Nanobody design against a DUF4247 domain-containing protein

A phenylalanine set between two arginines, just where a strand gives way to a loop, is the most distinctive residue of this site. It belongs to a DUF4247 domain-containing protein from Streptosporangiaceae, and the sequence used here may be a single domain of that protein. The binder is a nanobody of 120 residues. Every structure and every effect on binding described here is a computed prediction, and none has been measured.

Target sequence: MRRLAVCAALLTLVACGPSHEDLVLRSLPELERVARTIGPDASGKRTIAGIEFLDVYRFRDRVYFVTGEAVEGVDPFGYVWSPERPPAHEINGGAASTFEHLRGEWYSWSDFY

Starting nanobody: QVQLQESGGGLVQAGGSLRLSCAASGSVSRIQKVGWYRQAPGKQRELVAHSPSPIYASYADSVKGRFTISRDNAKNTVYLQMNSLKPEDTAVYYCNADIYSASSGYRDYWGQGTQVTVSS

Co-folded model of the target and the binder:
Amino acid sequence: MRRLAVCAALLTLVACGPSHEDLVLRSLPELERVARTIGPDASGKRTIAGIEFLDVYRFRDRVYFVTGEAVEGVDPFGYVWSPERPPAHEINGGAASTFEHLRGEWYSWSDFY
Amino acid sequence: QVQLQESGGGLVQAGGSLRLSCAASGSVSRIQKVGWYRQAPGKQRELVAHSPSPIYASYADSVKGRFTISRDNAKNTVYLQMNSLKPEDTAVYYCNADIYSASSGYRDYWGQGTQVTVSS
């Protein structure tokens, strides 16, 4: 599952906790500070603002924050900081990359192979 | 001009191992995303392994635990270690890399492919 909404139904109205996307959106200033430090050769698992990312890396003019892989471990997804220009749907290395705008220079992203 | 060339393919018995190499030549400043793909006759090319960064690698379920992608940036070479090979791994294997060069900037390159045949 790309997004997980945590909902609890108890003796009251059903309440959903904040989604992973909500947590990311609250943390964008800290994520951006980290993104600015990611050079062209930097990569690796990171925990930022209490959020675990499987990898944070720069690819071309964008910084990717990988949160997971879709079914069967081949379709990575997460968030992208794209300060130079809005990213367009693209094909790279056999992947179809899609982006949805979130806020400012931030996008949700997924690859489909 | 940048080129990718695969090597290391061949005929191997089921259960055996092969190590594929993919050498980047020319004016290579930096290798970024790398991947290995395969195409069996009559099938679409499929992802085998990819590595968007030197630390992270992801694998198709069919090869997970058996194949390992790696790279040696000093030699501008990408590898695919293939263990516990099965007949269904028979295919032409292609490497793909996003490479930065001072003259061309970032570009996506494909190798010519190397045949891997796994006999039962």
């Amino acid at each position: 599952m790309r997004r997980l909404a945590v909902c609890a139904a108890l003796l009251t109205l059903v309440a959903c906790g904040p989604s992973h996307e909500d947590l990311v959106l609250r943390s964008l200033p800290e994520l951006e500070r980290v993104a600015r430090t990611i050079g062209p050769d930097a990569s690796g698992k990171r925990t930022i603002a209490g959020i675990e990312f499987l990898d944070v890396y720069r690819f071309r003019d964008r910084v990717y924050f990988v949160t997971g892989e879709a079914v069967e471990g081949v379709d990575p997804f997460g968030y992208v900081w794209s300060p130079e220009r809005p990213p367009a749907h693209e094909i790279n290395g056999g992947a179809a990359s899609t982006f949805e705008h979130l806020r400012g220079e931030w996008y949700s992203w997924s690859d489909f192979y | 001009q940048v080129q990718l060339q695969e090597s290391g393919g061949g005929l191997v018995q089921a259960g055996g191992s092969l190590r594929l190499s993919c050498a980047a030549s020319g004016s290579v400043s930096r290798i970024q995303k790398v991947g290995w793909y395969r195409q069996a006759p009559g099938k679409q090319r499929e992802l085998v392994a990819h590595s968007p960064s030197p630390i992270y690698a992801s694998y198709a379920d069919s090869v997970k635990g058996r194949f390992t992608i790696s790279r040696d940036n000093a030699k501008n070479t990408v590898y695919l270690q293939m263990n516990s090979l099965k007949p269904e791994d028979t295919a032409v294997y292609y490497c793909n890399a996003d490479i930065y060069s001072a003259s061309s900037g970032y570009r996506d390159y494909w190798g010519q492919g190397t045949q891997v045949t796994v006999s039962s």

Residues are numbered sequentially along each chain, without an antibody numbering scheme, and substitutions are always in the binder. Each mutant is compared with the parent sequence, the best design up to that point. The first parent is the starting nanobody, which the model cannot place on the target with confidence.

I55V, in CDR2, has a neutral predicted effect. Valine is a slightly smaller version of the same branched, nonpolar side chain, and the mutant is no more reliably docked than the parent, which stays in place.

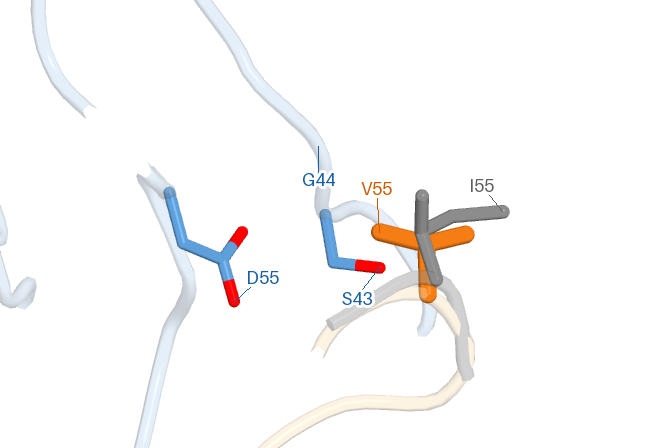
I55V near target S43, G44 and D55, with the old side chain gray, the new one orange and the target's residues blue. Throughout, dashed lines are the polar contacts of just the one model drawn; only those that persist from model to model count as bonds in the text.

R30H/Y106Q underperforms in silico. It removes a positive charge from CDR1 and replaces an aromatic ring in CDR3 with an amide. Neither sequence has a dependable pose, so there are no contacts to explain the drop.

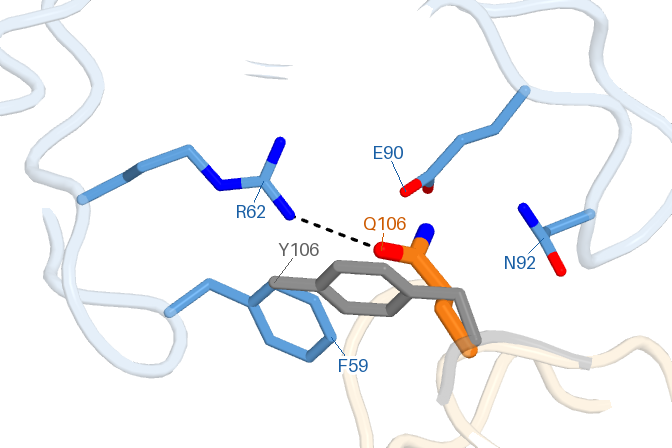
Y106Q near target F59, R62, E90 and N92, with the old binder laid onto the new pose.

D98F/Y106I is less likely to bind, by the model. Both substitutions make CDR3 more hydrophobic, and one removes an acid. The added nonpolar surface does not give the binder a definite place on the target.

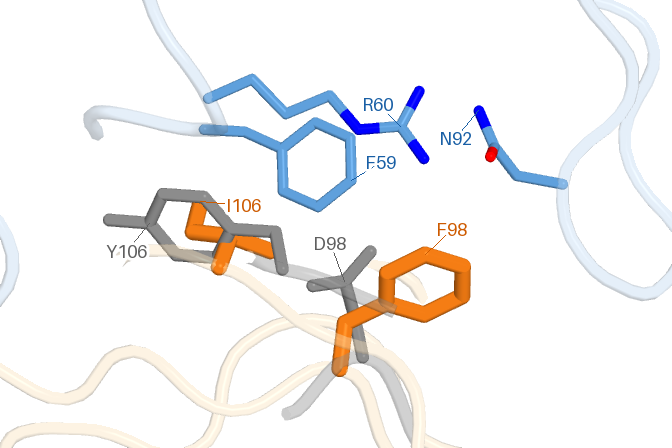
D98F/Y106I near target F59, R60 and N92.

For H50W/Y59N, the predicted effect is negative. CDR2 gains a bulky indole at one position and loses a ring at another. The placement remains uncertain, and the loss cannot be assigned to either change.

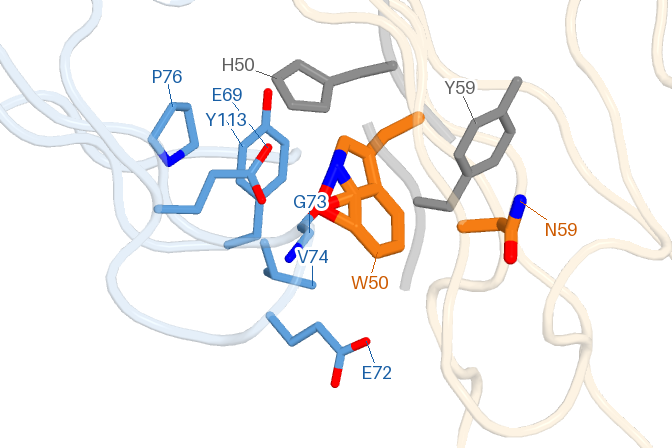
H50W/Y59N near target E69, V74, P76 and Y113.

Y106D/D108H also underperforms in silico. In effect it moves an acid two places along CDR3, giving up a tyrosine and adding a histidine. Again there is no trustworthy interface from which to read a cause.

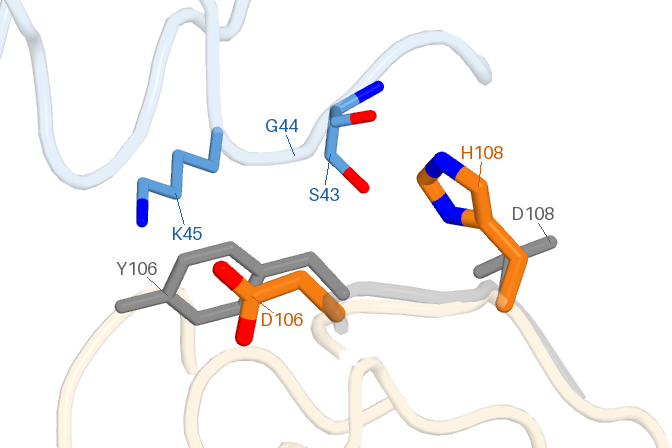
Y106D/D108H near target S43, G44 and K45, with the old binder laid onto the new pose.

Y56L/Y106F is about as likely to bind as the parent, by the model. Contacts do emerge, with binder L56 in CDR2 lying against target D55 and binder F106 in CDR3 against target R60. They bring no predicted advantage, and the starting sequence remains the parent.

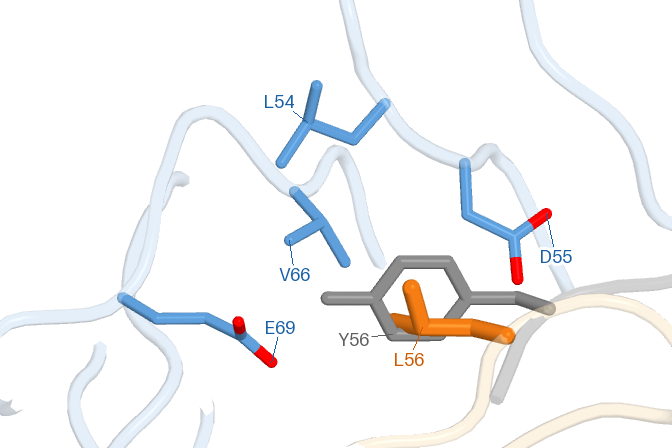
Y56L near target L54, D55, V66 and E69.

R30I/S58F outperforms the parent in silico by a wide margin. Where the parent has no settled position, the mutant docks with binder I30 in CDR1 against target P40 and D41, and binder F58 in CDR2 against target V74 and Y113. Isoleucine suits the nonpolar ring of a proline, and phenylalanine offers a valine and a tyrosine far more surface than serine can. The pair plausibly anchors the binder on separate loop patches, though their individual shares are unknown. Both substitutions are carried forward.

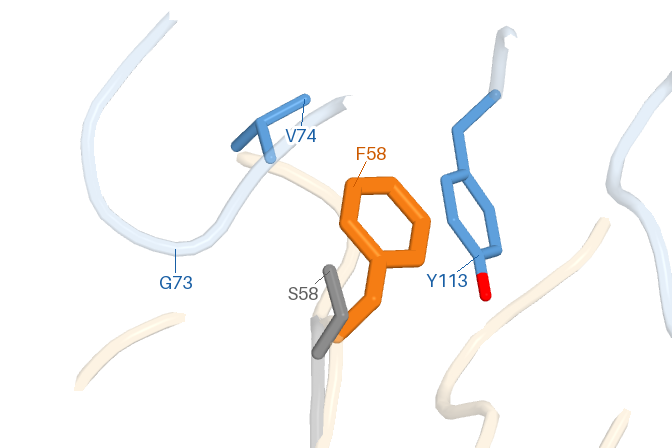
S58F near target G73, V74 and Y113, with the old binder laid onto the new pose.

On this new parent, I55R has a negative predicted effect. The CDR2 arginine rests against target D55 just as the isoleucine does, without forming the salt bridge that the charges might suggest. Elsewhere, binder framework residue L47 loses its contact with target G94. The arginine may be paying for partial burial with no polar bond in return, but the contacts say little more, and the mutant is set aside.

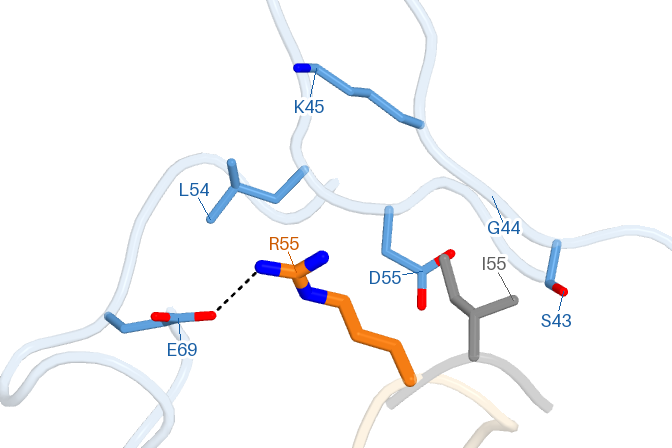
I55R near target G44, K45, L54 and D55.

Q32E/S53M is much less likely to bind, by the model. In the parent, binder Q32 in CDR1 hydrogen-bonds to the backbone of target R58 and R60 and lies along F59, the phenylalanine between them. Binder S53 in CDR2 hydrogen-bonds to target D55 and sits against Y57. The mutant no longer docks convincingly. Glutamate lacks the amide that lets glutamine donate to backbone carbonyls, and methionine replaces a small hydroxyl with a long nonpolar chain, so either could be responsible.

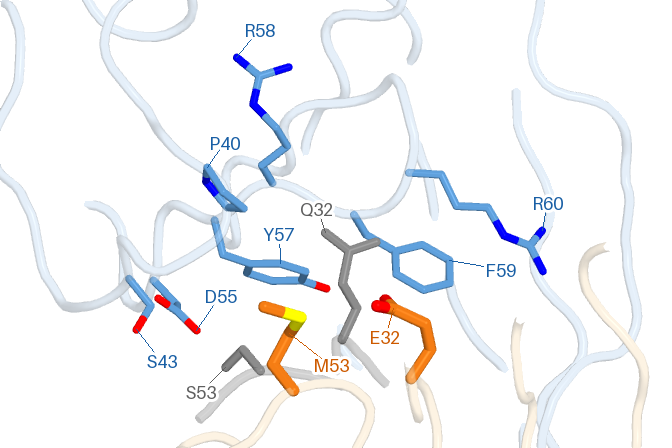
Q32E/S53M near target D55, Y57, R58, F59 and R60.

K33R, in CDR1, has a positive predicted effect. The lysine lies against target F59, and the arginine keeps that contact while adding a hydrogen bond to target Y64. The charge is unchanged, so the gain probably comes from the flat guanidinium group, which suits aromatic neighbors and can donate hydrogen bonds in several directions. This apparently outweighs a close approach to the like charge of target R62. K33R joins the parent sequence.

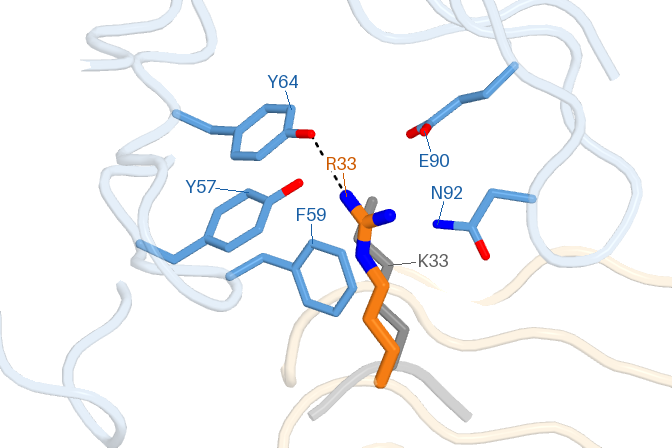
K33R near target Y57, F59, Y64 and N92.

I55R/Y56M, in CDR2, outperforms the parent in silico. Binder I55 touches only target D55, whereas the arginine also reaches G44 and K45 and hydrogen-bonds to the backbone of L54. Binder Y56 contacts target V66 and hydrogen-bonds to E69. The methionine gives up E69 and settles among target D55, V66 and P76. Beyond the loop, binder Y37 gains a hydrogen bond to the backbone of target G93, and binder R33 is no longer close to target R62.

Since I55R alone underperforms on the previous parent, its value seems to depend on context. The slimmer, flexible methionine may let the arginine find its backbone partner, but Y56M is not tested alone and K33R has been added in the meantime. The pair is carried forward together.

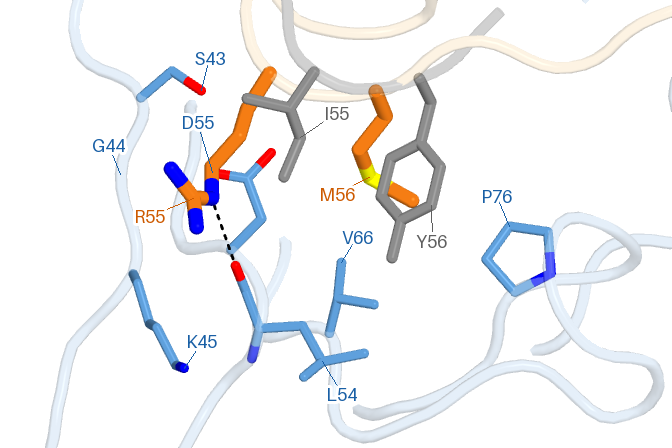
I55R/Y56M near target G44, K45, L54, D55, V66 and P76.

The predicted effect of R33F/S53R is strongly negative. In the current parent, binder R33 hydrogen-bonds to target Y57, Y64 and N92 as well as lying against F59. Phenylalanine can make none of those bonds. Arginine at binder position 53 might seem a good partner for target D55, but it is far larger than the serine that already bonds there. The mutant has no reliable pose, which could reflect lost bonds, crowding or both.

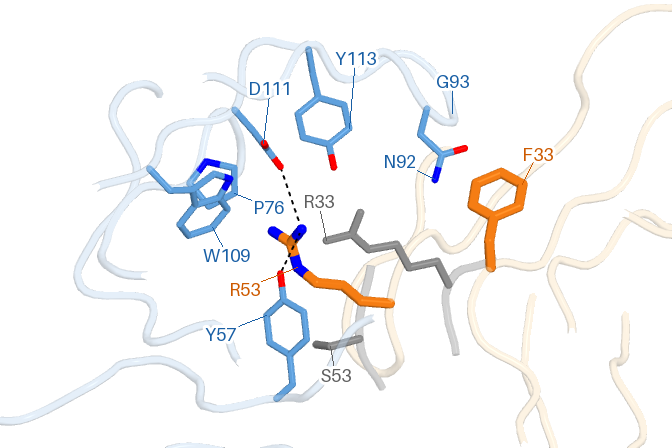
R33F/S53R near target Y57, P76, N92 and Y113.

P52Y/D108N performs on a par with the parent in silico. Binder P52 in CDR2 only grazes target Y57 and Y113, while the tyrosine makes fuller contact with Y57 and P76. In CDR3, position 108 goes from brushing target R60 to having no consistent partner. Binder M56 picks up target L54, binder D98 bonds to target N92, and binder Y106 bonds to the backbone of target R60. Against that, binder R33, Y37 and L47 lose their links to target Y64, G93 and G94, respectively. Gains and losses appear to cancel, and the parent is kept.

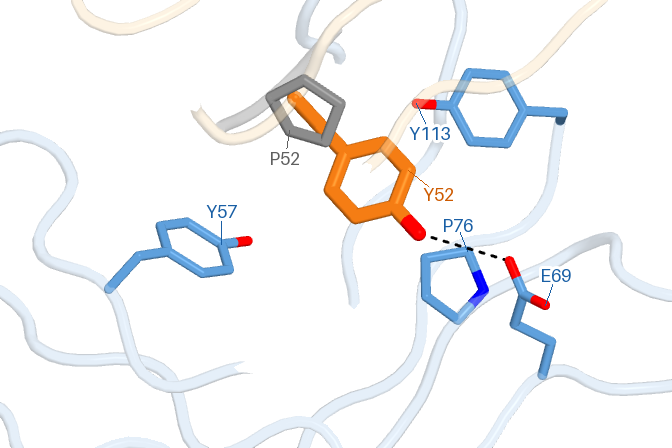
P52Y near target Y57, E69, P76 and Y113.

Q32E/D98E underperforms badly in silico. In the parent, binder Q32 bonds to the backbone of target P40, R58 and R60, while binder D98 in CDR3 lies against target F59 and forms a salt bridge with R60. The mutant cannot be placed with confidence. D98E keeps the charge but lengthens the side chain, which may misplace the salt bridge, and Q32E again removes a hydrogen-bond donor.

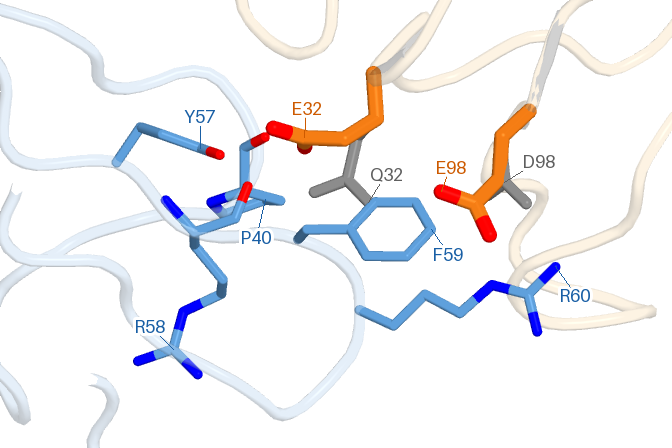
Q32E/D98E near target P40, R58, F59 and R60, with the mutant laid onto the parent's pose.

Q32E/Y106E is likewise far less likely to bind, by the model. The backbone bonds of binder Q32 and the contact of binder Y106 with target R60 disappear along with the pose. Adding acids near the target's arginines is evidently not enough. Q32E is common to three mutants that lose their pose, which makes it a strong suspect, although it is never tested alone.

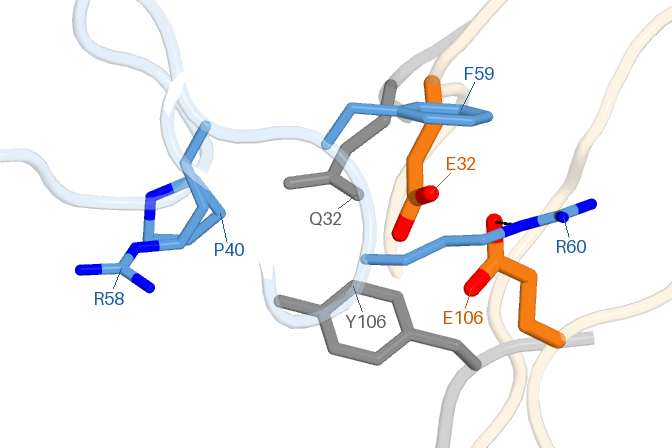
Q32E/Y106E near target P40, R58, F59 and R60.

For P54S/Y106F, the predicted effect is large and negative. The complex still forms in the model, and the contacts change little. Binder P54 in CDR2 rests on target S43, whereas the serine only skims D41 and S43. Binder F106 keeps the tyrosine's contact with target R60, and binder F58 gains one with target E69. This hardly accounts for so large a drop. Proline may be holding CDR2 in shape, though a role for the tyrosine hydroxyl cannot be excluded.

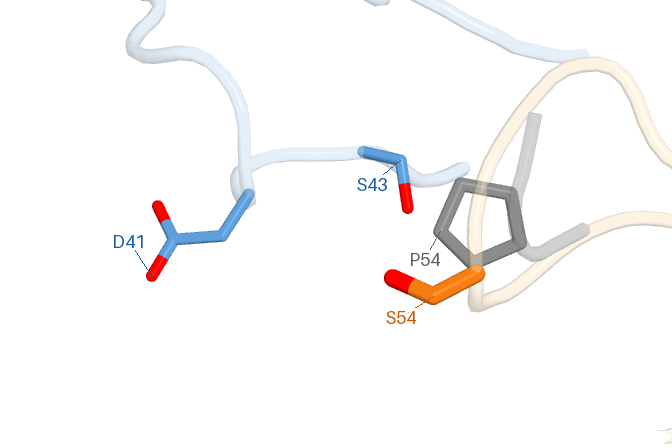
P54S near target D41 and S43.

R33K/Y106W falls far short of the parent in silico. The mutant has no dependable pose, so the bonds from binder R33 to target Y57, Y64 and N92 are gone, as is the contact between binder Y106 and target R60. A return to lysine is expected to cost something, given the gain from K33R. An earlier parent docks with lysine there, however, so the bulkier tryptophan may contribute too.

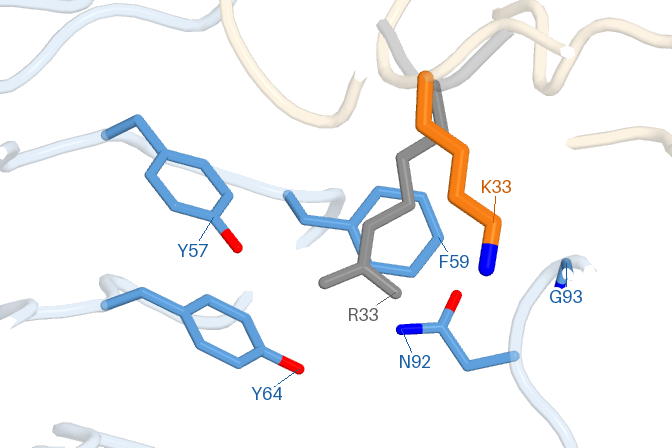
R33K near target Y57, F59, Y64 and N92, with the mutant laid onto the parent's pose.

R107Y, in CDR3, makes essentially no predicted difference. Arginine and tyrosine alike make only glancing contact with target R60, and binder R33 moves back near the like charge of target R62. Position 107 seems to lie at the edge of the interface, and the substitution is not adopted.

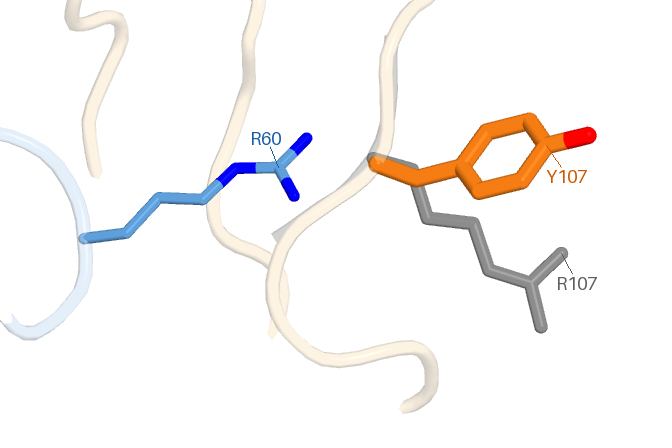
R107Y near target R60.

P52F leaves the binder about as likely to bind, by the model. The phenylalanine exchanges the proline's faint contacts with target Y57 and Y113 for a firmer one with P76, and binder M56 gains target E69. As in the mutant carrying P52Y, binder R33, Y37 and L47 lose their links to target Y64, G93 and G94. A ring here seems to shift the binder slightly, trading one set of contacts for another, and the parent stands.

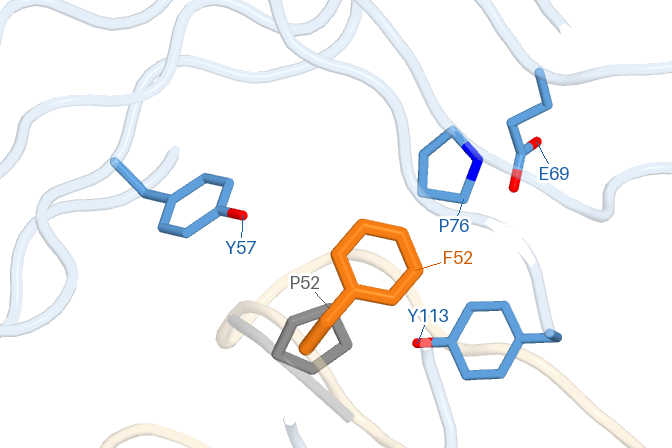
P52F near target Y57, E69, P76 and Y113.

The best design overall is therefore R30I/K33R/I55R/Y56M/S58F. It greatly outperforms the starting nanobody in silico, and its interface is predicted with confidence.

Final nanobody: QVQLQESGGGLVQAGGSLRLSCAASGSVSIIQRVGWYRQAPGKQRELVAHSPSPRMAFYADSVKGRFTISRDNAKNTVYLQMNSLKPEDTAVYYCNADIYSASSGYRDYWGQGTQVTVSS

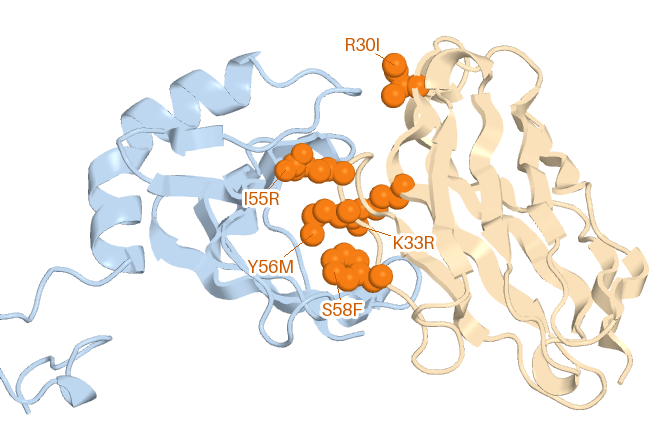
The whole final complex, with the target pale blue, the binder pale orange and the side chains that differ from the start shown as orange spheres.

The predictions favor a binder that surrounds target F59 with well-matched polar groups. That means glutamine at binder position 32 for the backbone of target P40, R58 and R60, and arginine at 33 for target Y57, Y64 and N92. Aspartate at binder position 98 pairs with target R60, and tyrosine at 106 lies against the same arginine.

Around this center, the model favors nonpolar side chains: isoleucine at binder position 30 for target P40, methionine at 56 for target V66 and P76, and phenylalanine at 58 for target G73, V74, P76 and Y113. Near target D55, it favors a small hydrogen-bonding serine at binder position 53 and proline at 54, with arginine at 55 favored only in the company of M56. Binder Y37, L47 and H50 complete the interface along target N92, G93, G94 and Y113.

The changes to avoid, on these predictions, are an acid at binder position 32, loss of the arginine at 33, a large side chain at 53 and loss of the proline at 54. Most of that evidence comes from paired substitutions, so each warning is an inference. Every mutant that puts a nonaromatic residue at 106 also underperforms, while aromatic rings at 52 or 107 bring no predicted gain.